# Tuning a minibinder against a tetratricopeptide repeat protein

A surface that mixes hydrocarbon with charge poses a chemical problem: a binder must shield nonpolar side chains from water without leaving buried polar groups unpartnered. This site on a tetratricopeptide repeat-containing protein from Actinomycetes is such a surface, and the binder is a helical miniprotein of 67 residues. All structures and binding changes here are computed, not measured.

Target sequence: MRGWAEYHWAVLLDNIGEDPAGALPRYETALDIATRTGDGYFESYIIRHLAPHREPAERIATLRRSLHLRAALGARPQTVAAQALLADNLPEDDPERAELIRTLRPGAEELGIGWLVPDN

Starting binder: SDDKFARVLAVAKGNAEDFSDDVIDEAAELLLDSGALSLDERREVVDALAEGGNEELSDKFMRKLRS

Modelled complex:
């Protein structure tokens, strides 16, 4: 309960208020709770929102960790969403981006979340 | 603009039951659009939500923001 509430307010401060410095202590509180409780699902959401504030290489690594946590838990819609977000953060001419989009699109459409798929 | 801000702020301060789903949805979309409201306006909306504002607006924003 408290962890998700802290995460919720961190996301609002960060993304509506453009206040990542104000959001950071709340993200950290949520992440501490997620790691103490072994909640990899919750951790995968928190670090996904930390990733945009990282330099490109660390951002990609963080997005891959979020993806791996979701995949390890068998959370298929969340895994597809993480794959799509990773693709969106790769350079436009990166062959991995094109391959990710090509392979994830059928699953995304089957799950009713095709709107998540980045443009080619 | 003042019209977009006034609509979003009214939704943020109000009770979810007083607004149609379409009105709340539009307010969430305006918060996602970086050009729709100024930074000062968006921060006023966050303050309103923090003060026990419209949880349905918060929830719609969270769902529209890619998780």
């Amino acid at each position: 309960m408290r962890g998700w509430a802290e995460y919720h307010w961190a996301v609002l401060l960060d993304n509506i208020g453009e206040d990542p410095a104000g959001a950071l202590p709340r993200y950290e509180t949520a992440l501490d709770i997620a790691t103490r409780t072994g909640d990899g699902y919750f951790e995968s959401y928190i670090i996904r929102h930390l990733a945009p504030h990282r330099e490109p290489a660390e951002r990609i690594a963080t997005l891959r960790r979020s993806l791996h946590l979701r995949a390890a838990l068998g959370a298929r819609p969340q895994t597809v969403a993480a794959q799509a977000l990773l693709a969106d953060n790769l350079p436009e001419d990166d062959p991995e981006r094109a391959e990710l989009i090509r392979t994830l699109r059928p699953g995304a459409e089957e799950l009713g979340i095709g709107w998540l798929v980045p443009d080619n | 603009s003042d019209d977009k801000f006034a609509r979003v702020l009214a939704v943020a301060k109000g009770n979810a039951e007083d607004f149609s789903d379409d009105v709340i949805d539009e307010a969430a979309e305006l918060l996602l659009d970086s050009g729709a409201l100024s930074l000062d306006e968006r921060r006023e909306v966050v303050d309103a939500l923090a003060e026990g504002g419209n949880e349905e607006l918060s929830d719609k924003f969270m769902r529209k923001l890619r998780s």

Initially, binder helices 2 to 4 cover a stretch of the target that includes W9, L12, I16 and E18, while the binder's tail reaches target R48 and D88. Mutations always refer to the binder, and each variant is compared with the parent sequence, the best design so far.

## R42K and A50L

The predicted effect of R42K with A50L is stronger binding. In helix 3, lysine keeps arginine's contact with target I16 and salt bridge to target E18, but loses its hydrogen bond to the I16 backbone. L50, like alanine, touches target W9, and elsewhere binder L65 gains a backbone hydrogen bond to target R48. Neither mutation can be credited alone, and both enter the parent sequence.

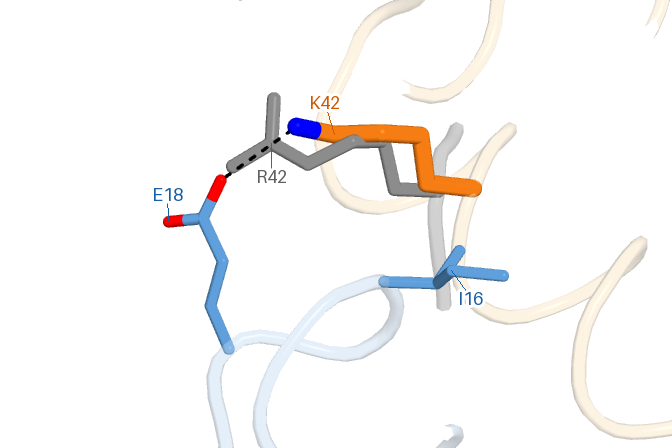
R42K beside target I16 and E18, with the old side chain gray, the new one orange and target residues blue. Throughout, dashed lines are the polar contacts of just the one model drawn; the text goes by what most predictions agree on, which may be fewer bonds.

## R43K and M62Y

Versus the parent sequence, R43K with M62Y is predicted to bind far worse. In the parent, R43 hydrogen-bonds to the backbone of target G17, and M62 in helix 4 rests against target Y7, H8 and V11. The variant cannot be placed reliably, so lysine's shorter reach and tyrosine's bulk are only possible causes.

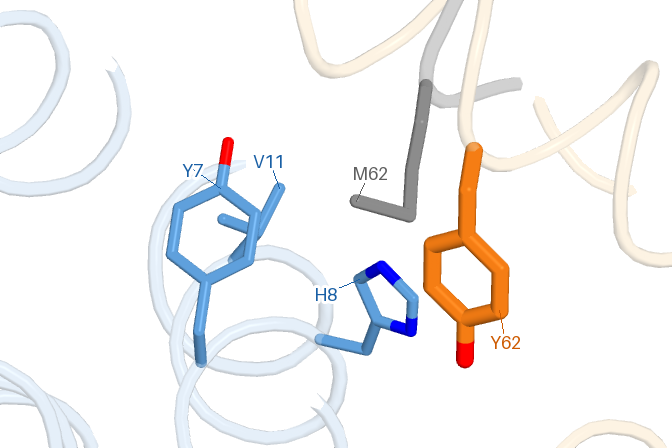
M62Y with target Y7, H8 and V11.

## M62W and S67M

Consider M62W with S67M. Predicted affinity falls sharply, and no dependable binding geometry emerges. A rigid indole may not fit where flexible M62 does, while methionine at the tail's end lacks the hydroxyl that links S67 to target H49.

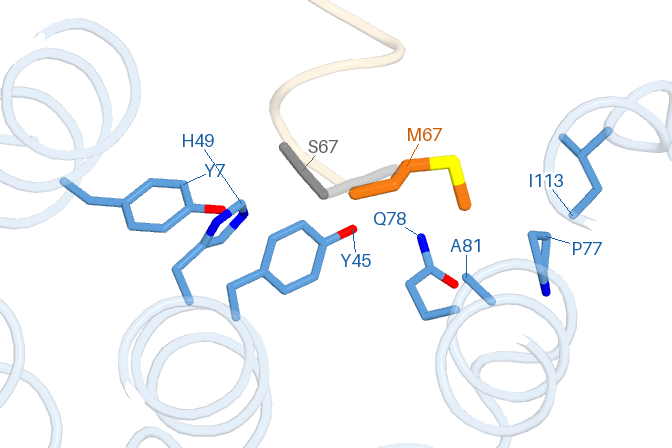
S67M among target residues including Y7, Y45 and H49.

## S58L and F61L

The variant with S58L and F61L is a far better predicted binder than the parent sequence. In helix 4, S58 only grazes target L12, whereas L58 lies against target H8 and L12. L61 keeps phenylalanine's contact with target I16 but leaves target N15. Better nonpolar burial plausibly outweighs the loss of the salt bridge between binder K42 and target E18. Both mutations are carried forward.

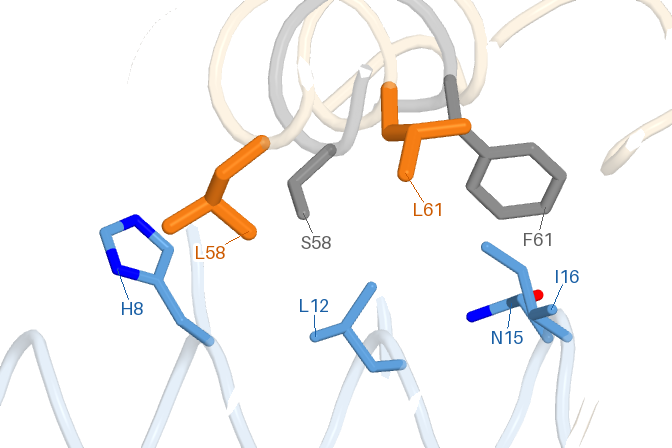
F61L and S58L with target H8, L12, N15 and I16.

## L61V and L65N

Under L61V with L65N, the interface is expected to become much weaker. The parent's leucines meet target I16 and N15, respectively, but the variant has no trustworthy placement. Shortening one side chain and making the other polar probably erodes the hydrophobic face of helix 4.

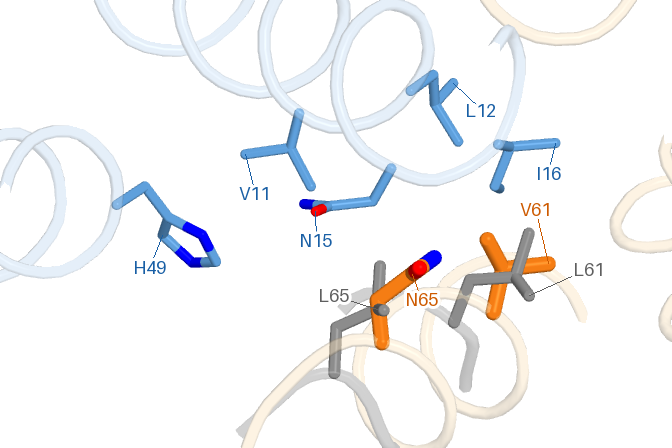
L65N and L61V with target V11, L12, N15, I16 and H49.

## K13R and R66S

Modeled next is K13R with R66S, which appears to impair binding severely. Position 13, in helix 1, makes no lasting target contact as either residue. R66 forms a salt bridge with target D88 and leans on target W115 and L116, whereas serine hydrogen-bonds to target Y7 instead. The tail mutation is therefore the likelier cause.

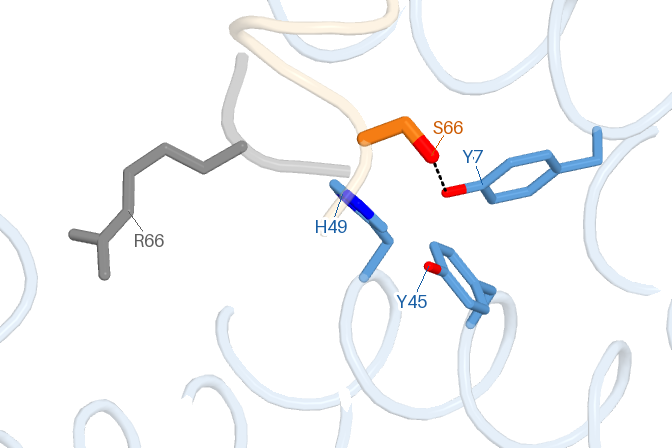
R66S near target Y7, Y45 and H49, with the old binder laid onto the new pose.

## K42R

The predicted effect of K42R is much weaker binding. Lysine simply touches target I16, while arginine adds a hydrogen bond to that residue's backbone and a salt bridge to target E18. These local gains do not explain the result. The cost may lie farther away, where binder L65 and R66 lose their backbone hydrogen bonds to target R48.

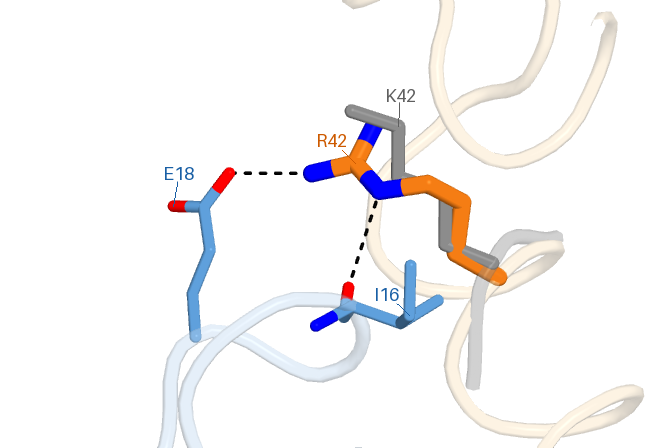
K42R with target I16 and E18.

## L50A

Versus the parent sequence, L50A is predicted to bind better. Alanine keeps the contact with target W9 and gives up target L12, while binder L31 regains target I16. A small side chain may let the helices settle more comfortably now that L58 also covers target L12. A50 returns to the parent sequence.

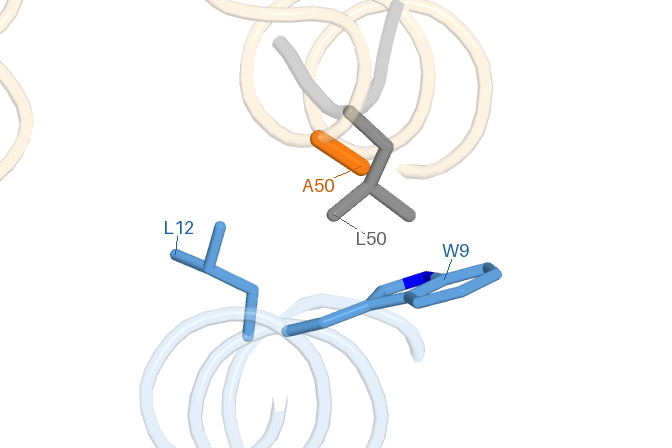
L50A with target W9 and L12.

## V46L and M62I

Consider V46L with M62I. Computed affinity is greatly lowered. V46, in helix 3, touches target L12, L13 and I16, and leucine loses L13. At position 62, isoleucine retains target H8 but loses V11 and L12. Both mutations preserve hydrophobicity, which suggests that shape matters here too.

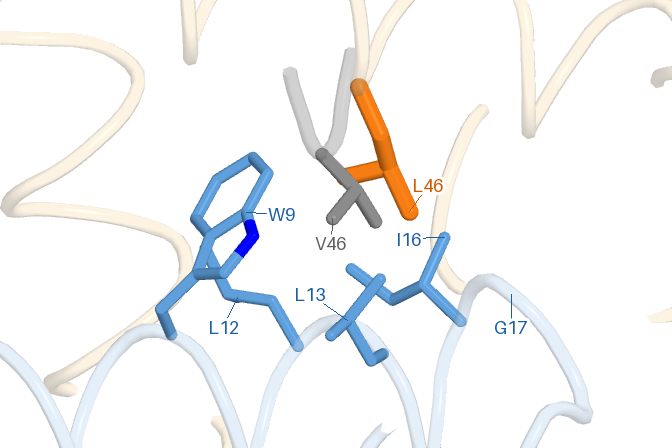
V46L with target W9, L12, L13, I16 and G17.

## L49P and L58V

The variant with L49P and L58V is a far worse predicted binder than the parent sequence. Binder position 49 shifts from target L12 to W9, while V58 keeps leucine's partners and adds target W9. Proline lacks a backbone amide hydrogen and may distort helix 3, consistent with neighboring A50 losing target W9.

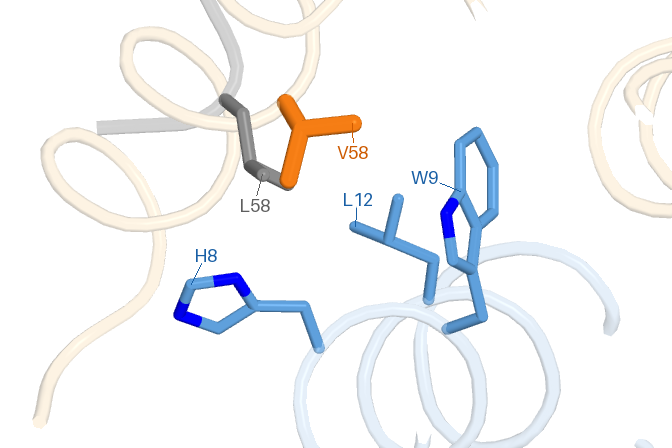
L58V with target H8, W9 and L12.

## L39N and L61E

Under L39N with L61E, the interface is expected to weaken greatly, and its arrangement becomes uncertain. In the parent, L39 of helix 3 lies along target G17 and E18, and L61 covers target I16. Both replacements are polar, and burying glutamate against isoleucine would probably be especially costly.

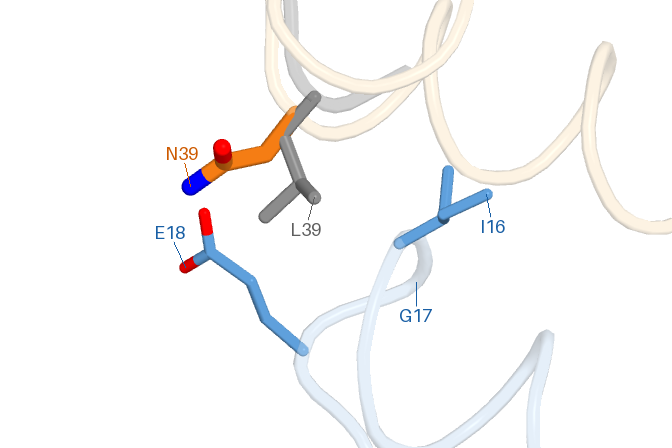
L39N near target I16, G17 and E18, with the variant laid onto the parent's pose.

## A50R and R66M

Modeling A50R with R66M indicates badly impaired binding, with no reliable complex. Arginine puts bulk and charge where A50 meets target W9. Methionine resembles the nonpolar stem of R66 but cannot pair with target D88. Either change could be responsible.

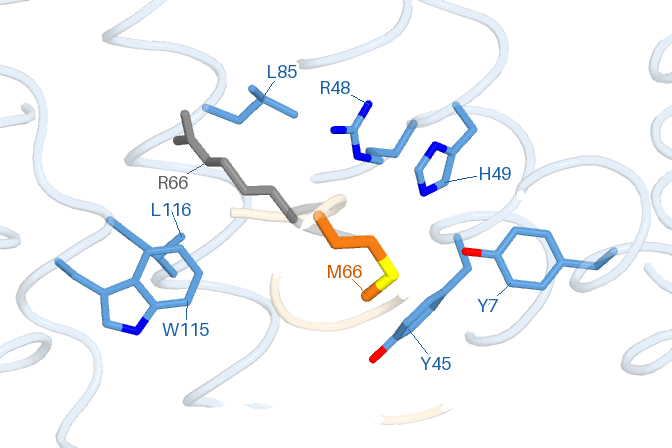
R66M near target R48, L85, W115 and L116, with the variant laid onto the parent's pose.

## A50L and M62I

The predicted effect of A50L with M62I is much weaker binding. L50 adds target L13 to its W9 contact, and I62 keeps target H8, V11 and L12, so local contacts offer little explanation. The tail may be displaced, since binder S67 loses hydrogen bonds to target Y7 and H49.

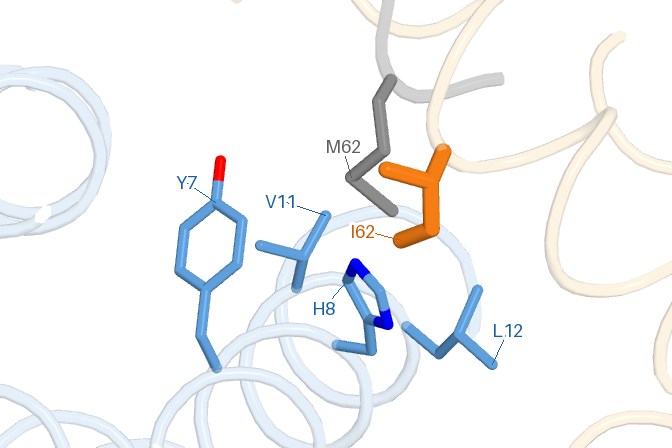
M62I with target Y7, H8, V11 and L12.

## L32Y and R43T

Versus the parent sequence, L32Y with R43T is predicted to bind far worse. The binder adopts a different pose: position 32, in helix 2, moves from target I16 to W115, and position 43 leaves target G17 for R48, A81, L85 and L116. A larger ring, a shorter polar side chain or both may disfavor the original fit.

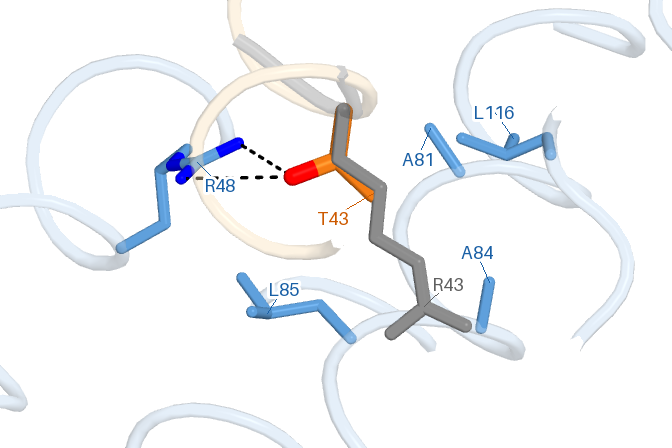
R43T near target R48, A81, L85 and L116, with the old binder laid onto the new pose.

## R43E and R66K

Consider R43E with R66K. Predicted affinity drops steeply, and the binder's position is unresolved. Glutamate cannot donate the hydrogen bond that R43 makes to target G17, and it may repel target E18. Lysine preserves the charge of R66 but may not engage both target D88 and the L116 backbone as arginine does.

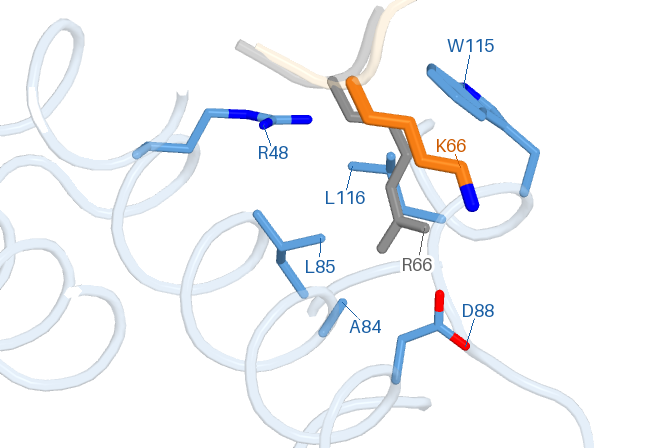
R66K with target R48, L85, D88, W115 and L116.

## L49K

The L49K variant is a far worse predicted binder than the parent sequence. L49 rests against target L12, whereas the lysine variant yields no credible pose. This single mutation suggests that a charge is poorly tolerated beside that nonpolar patch.

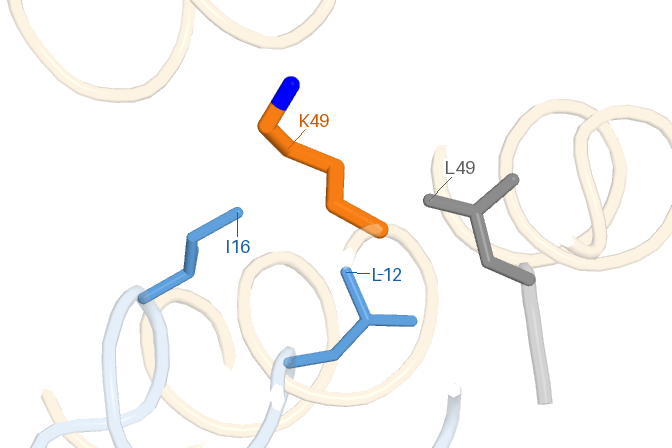
L49K near target L12 and I16, with the variant laid onto the parent's pose.

## L58A and R66P

Under L58A with R66P, the interface is expected to become much weaker, without a well-defined geometry. Alanine probably cannot span target H8 and L12 as L58 does. Proline constrains the tail and removes the charge that pairs with target D88.

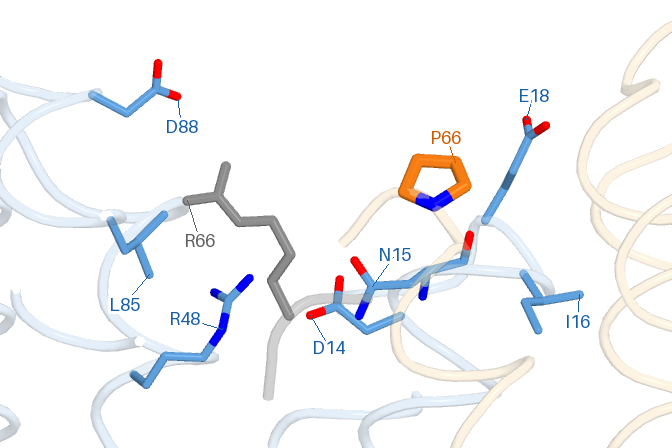
R66P near target residues including R48, L85 and D88, with the variant laid onto the parent's pose.

## K42R and R66S

Modeled here is K42R with R66S, which appears to impair binding greatly. R42 again adds polar links to target I16 and E18, while S66 trades target L85, D88, W115 and L116 for Y7. Binder L32 and L61 also leave target I16. As before, arginine's extra bonds at position 42 seem unable to offset losses elsewhere.

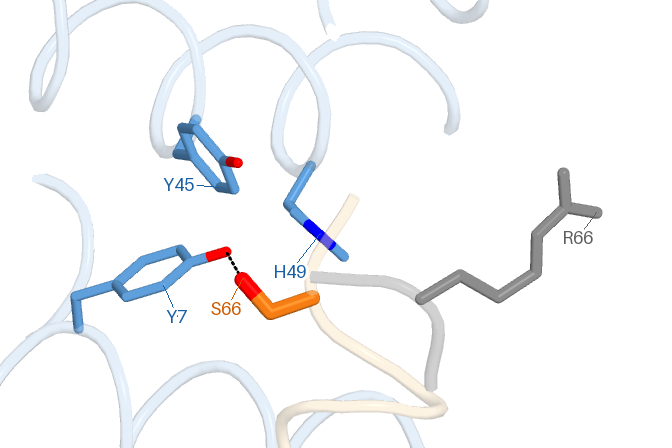
R66S near target Y7, Y45 and H49, with the old binder laid onto the new pose.

## The best design and what the target favors

The best design comes from the L50A variant. It differs from the start by R42K, S58L and F61L, and is predicted to bind far better.

Final binder: SDDKFARVLAVAKGNAEDFSDDVIDEAAELLLDSGALSLDEKREVVDALAEGGNEELLDKLMRKLRS

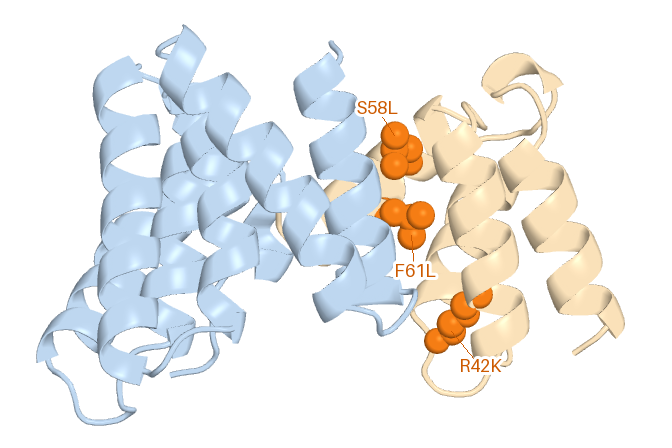
The final complex, with the target pale blue, the binder pale orange and side chains that differ from the start as orange spheres.

The predictions favor a closely fitted aliphatic surface over target L12 and I16, built from binder L31, L32, V46, L49, L58, L61 and flexible M62, with L39 and L65 alongside. Single mutations support small alanine over leucine at position 50, lysine over arginine at 42, and leucine over lysine at 49. Other preferences rest on paired mutations or contacts alone and are less certain.

Around this core, the predictions favor specific polar partners: binder R43 for the backbone of target G17, binder R66 for target D88 and its nonpolar neighbors, and binder S67 for target Y7 and H49. They argue against charge or proline in the hydrophobic face, aromatic or branched replacements for M62, and replacing either of those arginines. An added contact is favored only when the rest of the interface fits around it.